# Shaping a minibinder for an archaeal Toprim protein

A surface that mixes oily and charged side chains poses an awkward chemical problem: a binder has to cover the oily ones without stranding a charge away from water. That was the setting for a 93-residue helical minibinder and its target, an archaeal Toprim domain-containing protein.

Target sequence: MKCFIALVKILNPSTFPLRIIIERDVNMNRKKNLSTMEERFFLAARAIKDSITRNLPINEGGSNCPILVEGINDVKCLRVLGFSGIIETVNRGWDRPRMIAYLYETYGSELAIDGLPRIILLMDWDRTGEILQKSFTNQLNSMDVKIDQNLRNILAKQLNFECKTVESIIGFSDSLLKALSQI

Starting binder: PDKKKLRRLAKKVMKIVDEHGSALSKEQKENLRKLMNIVVKRGTKELERILEEIVDLMEYIVENAEKDPEEAEKLDKEVESLMMKIIMILLQQ

Predicted structure:
Amino acid sequence: MKCFIALVKILNPSTFPLRIIIERDVNMNRKKNLSTMEERFFLAARAIKDSITRNLPINEGGSNCPILVEGINDVKCLRVLGFSGIIETVNRGWDRPRMIAYLYETYGSELAIDGLPRIILLMDWDRTGEILQKSFTNQLNSMDVKIDQNLRNILAKQLNFECKTVESIIGFSDSLLKALSQI
Amino acid sequence: PDKKKLRRLAKKVMKIVDEHGSALSKEQKENLRKLMNIVVKRGTKELERILEEIVDLMEYIVENAEKDPEEAEKLDKEVESLMMKIIMILLQQ
């Protein structure tokens, strides 16, 4: 009998969760030599790059994970940063029950193919954005719709001194694009 | 977490896989080695507990695979589940 056959799939090189952990470990070792500001921008850039990959269609090597933002100016910012997949907006003239139903019907309740939550929820990290983030989190969780808050949590933590909104990241796009190119 | 204990447990996992893990390719064994190194580096008390259970299950599977292959297959899937739990914990860090 061949032992540990069940481990074959999770140890496959193409498995996104394991690949992400390994890539993060390599990047953390390089971070040790950075200044405090450079460290924060490196961490933000890494989170953005990881999410750009998750947002890509499957046939382009991604996981087809949509990003939910507040409005069109956030979409424009994310496109400048390199996001090319699906970006959904909250501000589209729908009431909340309709928006929640749409997200459930369109994306379902399963994890993404990479084993991570499927919808990347990215509201602003000012006061109104935090309320919106929490509200969508509660409502989507009640529908068992899987959400990824990791990108927002990292951006809010690392860029808190610079900006409070997704759309205002554009003011630092040169610095972030430079950091992205070095990853 | 006890760093010495984590290193010992990780070493045991790799020894068991090297000796009894013929189902895994060389590349898959290397990926497991990288994962174990990360567990040791970023270990927590919860990761230590899970890894200890994995070692116990792996030792039991190896000892009993010929005597009770159905039970060994069931426990093999439990090892997978616990290993995925490690991966998910590390992703949240």

Every structure and binding outcome here was computed rather than measured. Each variant was built on the current lead and compared with it, beginning with a design that had no reliably predicted position on the target.

## Lys74→Arg

The takeaway for Lys74→Arg was that predicted binding held steady. This helix 4 substitution kept the positive charge, and the binder still lacked a settled position. It was not retained.

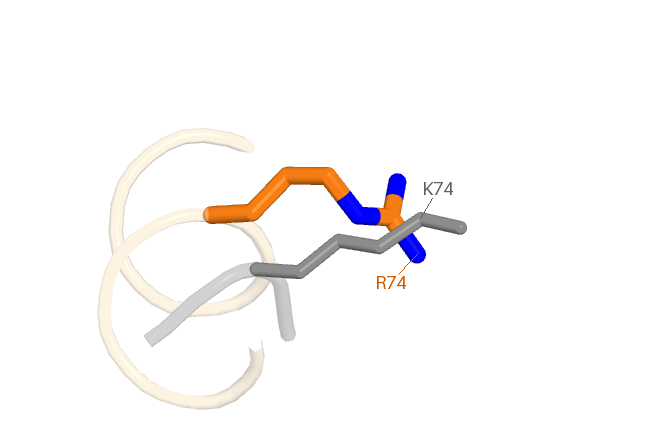
Lys74→Arg, with the old side chain gray and the new one orange; target residues, blue in other close-ups, are too distant to appear. Only one of the repeated predictions is pictured each time, with dashes for its possible hydrogen bonds; the text counts only contacts that most of the models share.

## Glu66→Lys

With Glu66→Lys introduced, the computed verdict was essentially no change. Reversing this helix 3 charge produced no dependable interface, so the starting design stayed.

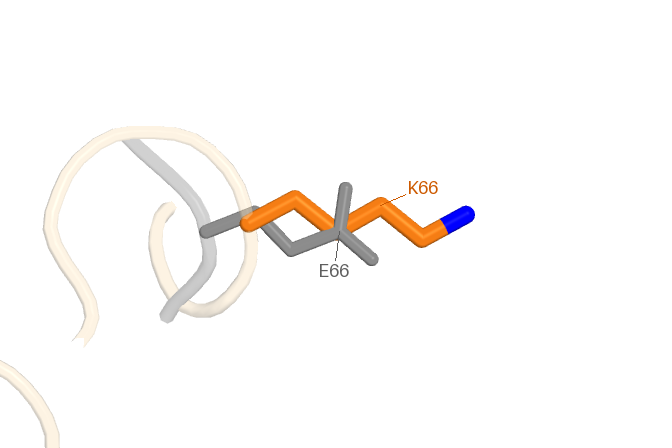
Glu66→Lys, with no target residue near enough to draw.

## Glu53→Arg, Lys74→Arg and Lys85→Arg

Under this variant, the modelled interaction was about the same. Arginines at position 53 in helix 3 and positions 74 and 85 in helix 4 left the docking unresolved, and none was kept.

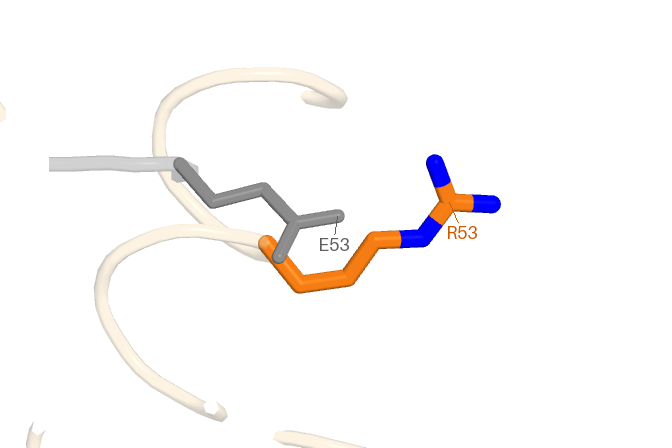
Glu53→Arg, with no target residue in range.

## Val79→Arg, Ile87→Ser and Leu90→Gln

Predicted binding deteriorated with this trio, which was discarded. All three substitutions made hydrophobic helix 4 positions polar, perhaps removing useful surface, though neither design offered trustworthy contacts to confirm it.

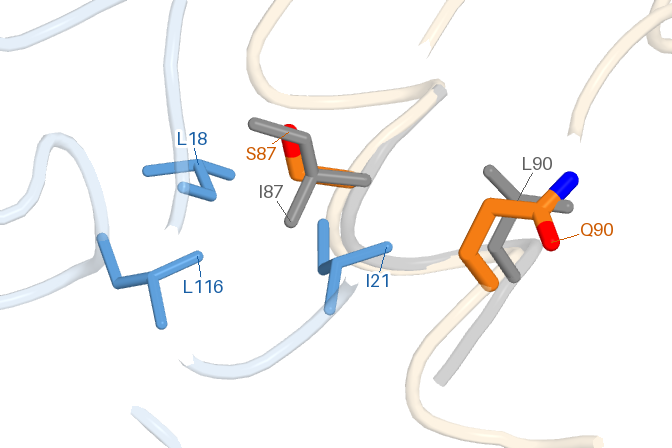
Ile87→Ser and Leu90→Gln by target Leu18, Ile21 and Leu116, with the old binder overlaid on the new pose.

## Ile87→Met

For Ile87→Met, the predicted verdict was improvement. The binder now took up a definite position, with Met87 in helix 4 nestled against target Ile10, Pro17, Leu18 and Ile21. Methionine is longer and more flexible than branched isoleucine, which may have helped it fit this hydrophobic patch. This became the current lead.

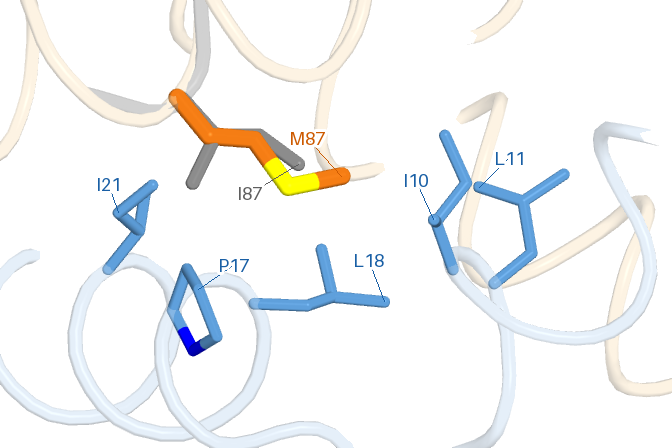
Ile87→Met among target Ile10, Pro17, Leu18 and Ile21, with the old binder overlaid on the new pose.

## Asp76→Thr

Under Asp76→Thr, the modelled interaction was disfavoured. Asp76 in helix 4 had hydrogen-bonded to the backbone of target Phe4, Ile5 and Ala6, where a helix begins. A carboxylate suits the exposed amides at such a spot, and losing it may explain why the docking became uncertain. Aspartate stayed.

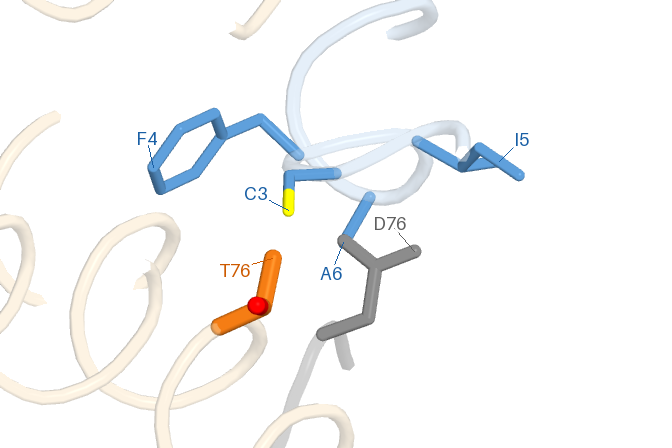
Asp76→Thr beside target Cys3, Phe4, Ile5 and Ala6.

## Lys85→Arg

The takeaway for Lys85→Arg was little change in expected binding. Neither side chain made a consistent target contact from this helix 4 position, and the current lead stood.

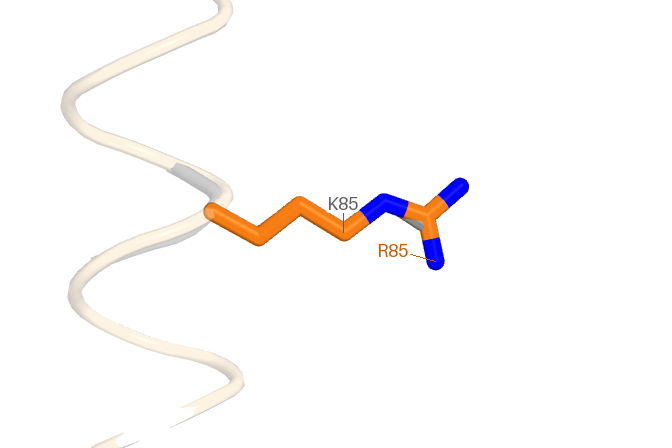
Lys85→Arg, with no target residue close enough to show.

## Arg42→Val, Glu66→Asp and Met87→Glu

With these three introduced, the computed verdict was impairment. Arg42 in helix 2 had formed a salt bridge with target Asp25, Met87 had occupied the hydrophobic patch, and Glu66 had no regular partner. The variant could not be placed reliably and was dropped. Either the lost bridge or a charge in the patch could have been responsible.

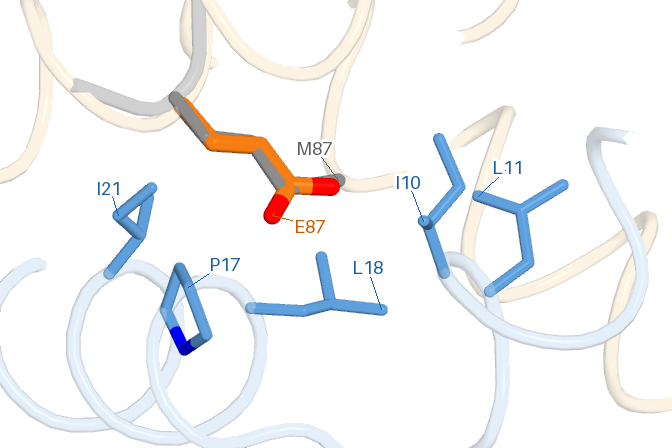
Met87→Glu overlaid on the earlier pose, near target Ile10, Pro17, Leu18 and Ile21.

## Lys4→Arg, Lys77→Leu and Leu91→Phe

Under this variant, the predicted interaction was favoured. In helix 4, Leu91 had rested against target Pro17, Ile20 and Ile21. The larger Phe91 met Ile20, Arg24 and Leu116, keeping its backbone hydrogen bond to Arg24, and binder Met88 also reached target Leu116.

Binder position 4 in helix 1 stayed unengaged, while position 77 only grazed target Ala6. That made the aromatic ring the likeliest contributor, although it was not introduced alone. All three were carried forward.

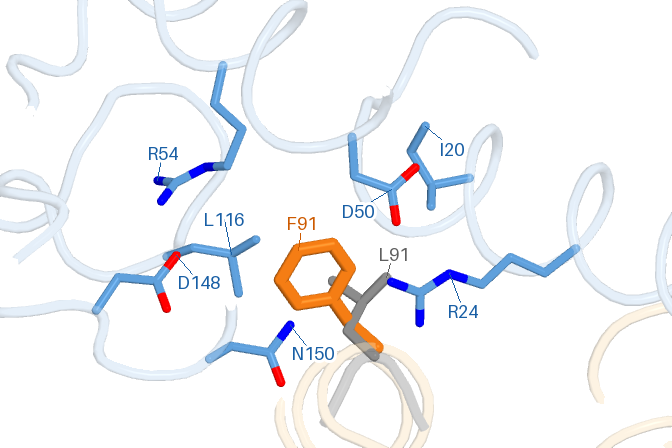
Leu91→Phe near target Ile20, Arg24 and Leu116, with the old binder overlaid on the new pose.

## Gln28→Tyr and Glu80→Phe

Predicted binding deteriorated sharply with this pair. Gln28 in helix 2 had hydrogen-bonded to the backbone of target Val8, and Glu80 in helix 4 had paired with target Lys9. Bulky rings probably could not replace those polar links, though their separate effects are unknown. The variant lost its defined placement and was set aside.

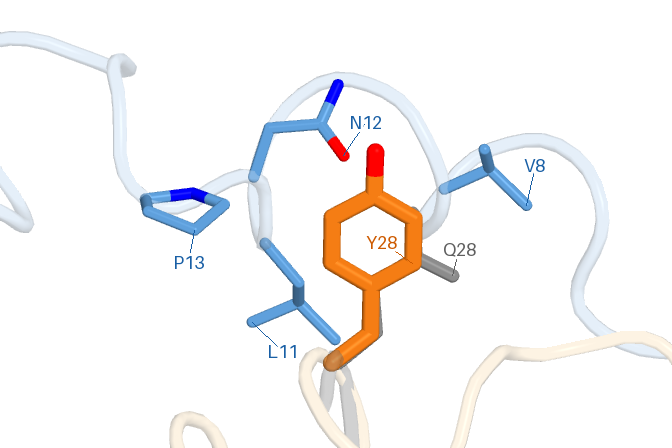
Gln28→Tyr overlaid on the earlier pose, beside target Val8, Leu11, Asn12 and Pro13.

## Glu53→Arg and Glu78→Met

With both introduced, the computed verdict was a large improvement. Neither glutamate had held a lasting contact. Arg53 in helix 3 now hydrogen-bonded to the backbone of target Ile113 and Asp114 and lay against Asp114 and Gly115, while Met78 in helix 4 also touched Asp114. Removing negative charges near this acidic loop plausibly helped.

Elsewhere, binder Glu80 gained a salt bridge to target Arg46, while binder Met88 and Phe91 left target Leu116. Arg53 had brought no evident gain in the earlier arginine trio, so it may have needed Met78 or an already docked binder. Both substitutions joined the current lead.

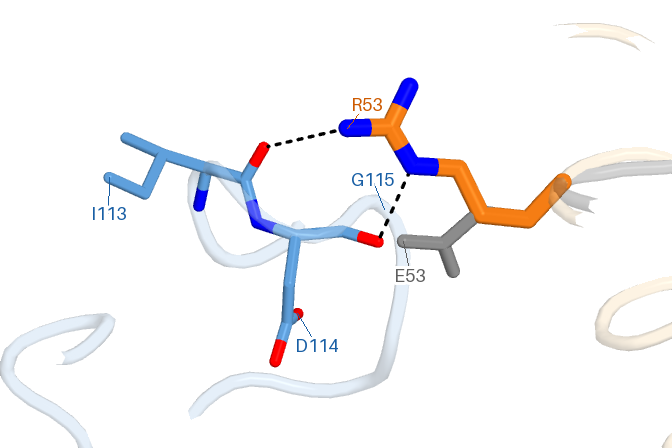
Glu53→Arg by target Ile113, Asp114 and Gly115, with the old binder overlaid on the new pose.

## Ala23→Asp

Under Ala23→Asp, the modelled interaction was disfavoured. This loop position touched target Lys2 and Ile5 both before and after, so the contacts gave no clear explanation. Holding a carboxylate against isoleucine may have been costly. Alanine remained.

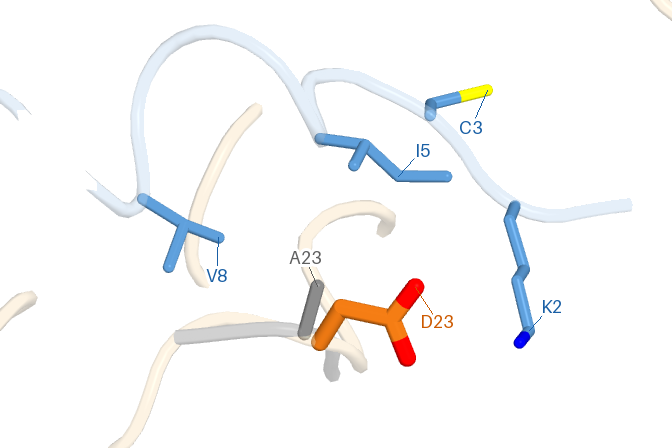
Ala23→Asp beside target Lys2, Cys3, Ile5 and Val8.

## Phe91→Ile

The takeaway for Phe91→Ile was weaker predicted binding. By now the ring lay against target Phe16, Pro17, Ile20, Ile21, Arg24 and Leu43. Isoleucine preserved the backbone hydrogen bond but lost the packing with Phe16 and Arg24, suggesting it was too small for the space. Phenylalanine was retained.

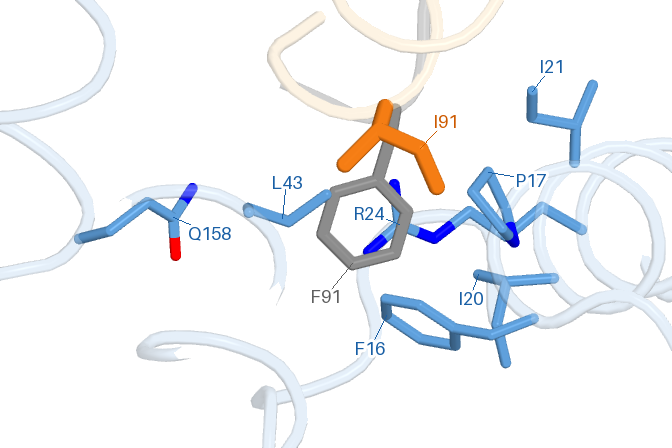
Phe91→Ile among target Phe16, Pro17, Ile20, Ile21, Arg24 and Leu43.

## Lys85→Arg, revisited

When Lys85→Arg was introduced here, the predicted verdict was improvement. Unlike before, Lys85 was already touching target Leu116 and Asn150 and forming a salt bridge with Asp148. Arginine kept these contacts, despite approaching the like-charged target Arg54.

Binder Glu80 also gained contact with target Leu7, binder Met88 traded target Leu43 for Ala47, and binder Gln92 hydrogen-bonded to the backbone of target Asn153. The substitution apparently mattered only once this position was engaged. It entered the current lead.

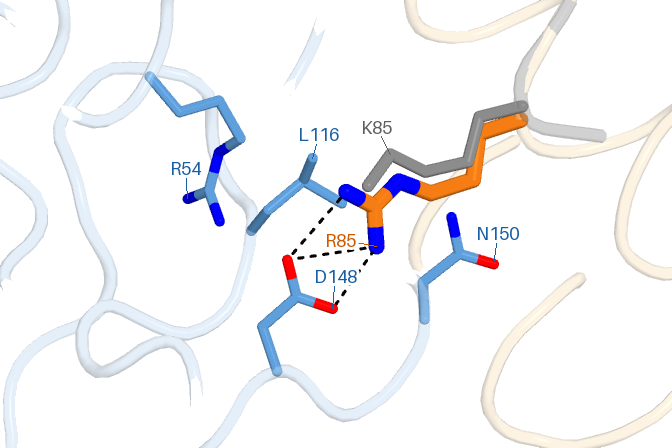
Lys85→Arg near target Arg54, Leu116, Asp148 and Asn150.

## Tyr60→Lys, Leu77→Lys and Met87→Arg

Under this variant, the computed interaction was strongly disfavoured. Position 60 in helix 3 remained unengaged, and position 77 still brushed target Ala6. Arg87 hydrogen-bonded to the backbone of target Ile10 but lost Pro17 and Leu18, while binder Glu80 lost its bridge to target Arg46. Charge in the hydrophobic patch was again a suspect, though not isolated. None was kept.

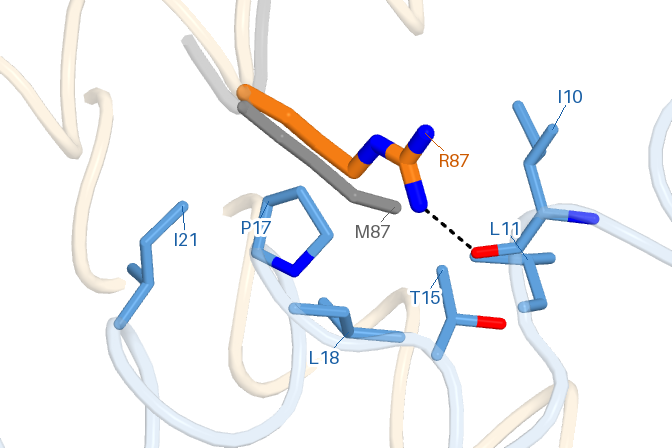
Met87→Arg among target Ile10, Pro17, Leu18 and Ile21.

## Leu77→Val

Predicted binding held steady with Leu77→Val. Both side chains only skimmed target Ala6, consistent with a peripheral position where size mattered little. Leucine stayed.

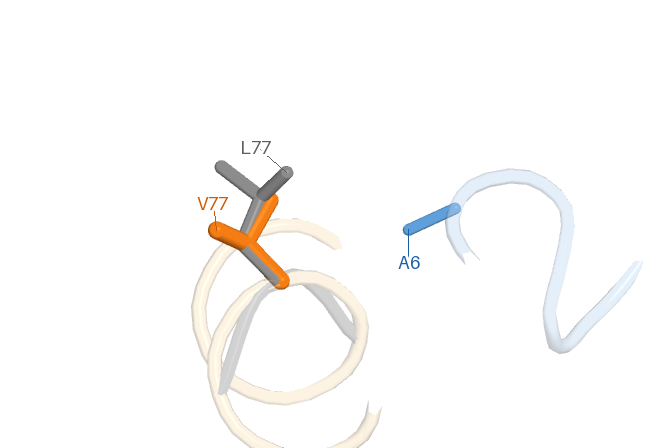
Leu77→Val beside target Ala6.

## Ala23→Gly and Glu80→Met

With this pair introduced, the modelled verdict was severe impairment. Gly23 made only glancing contact with target Lys2, Ile5 and Val8. Met80 still touched target Ala6 and Ile10 and reached Lys9, but gave up Leu7 and the Arg46 salt bridge. Binder Gln28 also lost its bond to the target backbone. A looser loop and the missing charge could both have contributed, and the pair was rejected.

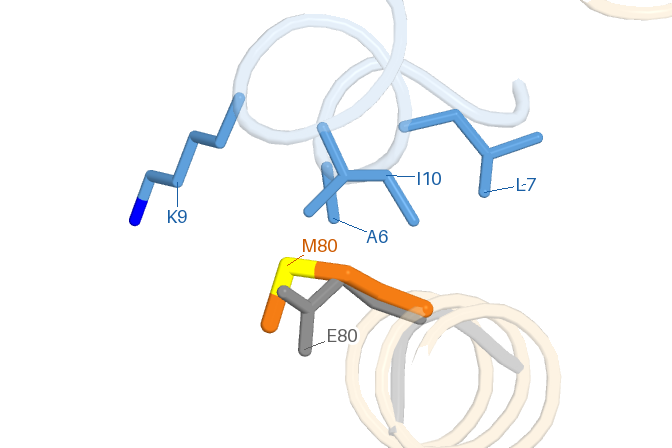
Glu80→Met near target Ala6, Leu7, Lys9 and Ile10, with the old binder overlaid on the new pose.

## Asp76→Thr, revisited

Under Asp76→Thr, the predicted interaction was this time largely unaffected. Threonine stayed against target Phe4 and Ala6 but lost the hydrogen bonds to the Ile5 and Ala6 backbone. The broader interface may have made those bonds less important than before. The current lead kept aspartate.

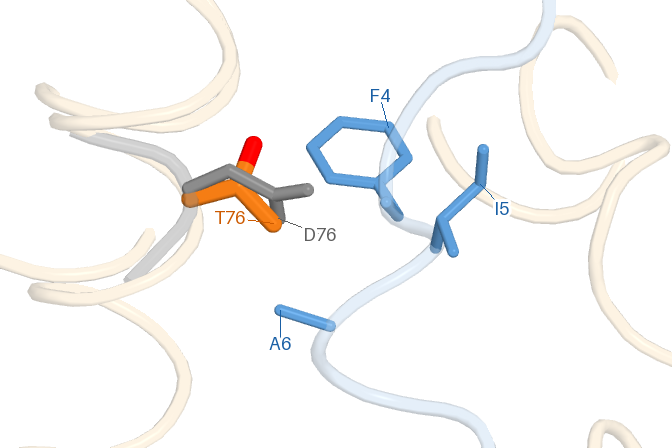
Asp76→Thr beside target Phe4, Ile5 and Ala6.

## What this target wants from a binder

The best design carried Lys4→Arg, Glu53→Arg, Lys77→Leu, Glu78→Met, Lys85→Arg, Ile87→Met and Leu91→Phe. It had a confidently modelled interface and far better predicted binding than the start.

Final binder: PDKRKLRRLAKKVMKIVDEHGSALSKEQKENLRKLMNIVVKRGTKELERILERIVDLMEYIVENAEKDPEEAEKLDLMVESLMMRIMMILFQQ

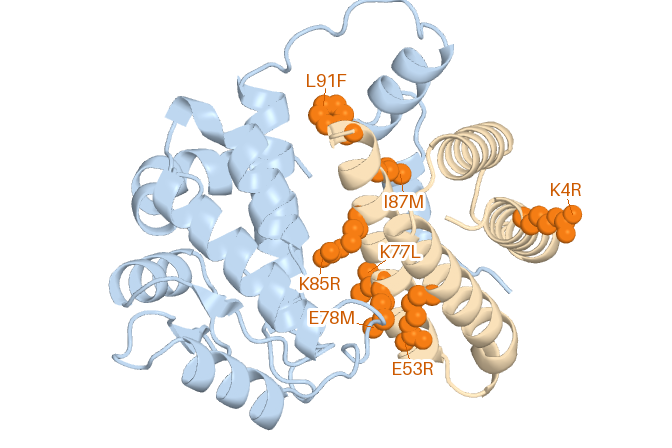
The final complex, with the target pale blue, the binder pale orange and the substituted side chains as orange spheres.

The predictions favoured a hydrophobic face on binder helix 4, with flexible Met87 against target Ile10, Pro17, Leu18 and Ile21, and aromatic Phe91 reaching target Phe16 and Arg24. Around it, they favoured matched charges: binder Glu80 for target Arg46, and binder Arg85 for target Asp148. The binder's Arg53 and Met78 together suited the target's Asp114 loop. Near the target's N-terminus, the preferred design kept a small Ala23 and the hydrogen-bonding Gln28 and Asp76, although Asp76 became replaceable.

The predictions argued against a smaller, branched side chain at binder position 91 and aspartate at 23. They also disfavoured every combination that made position 87 polar or charged, or removed the acid at 80. Such preferences depended on context, since the same substitution could fare differently once the surrounding interface had changed.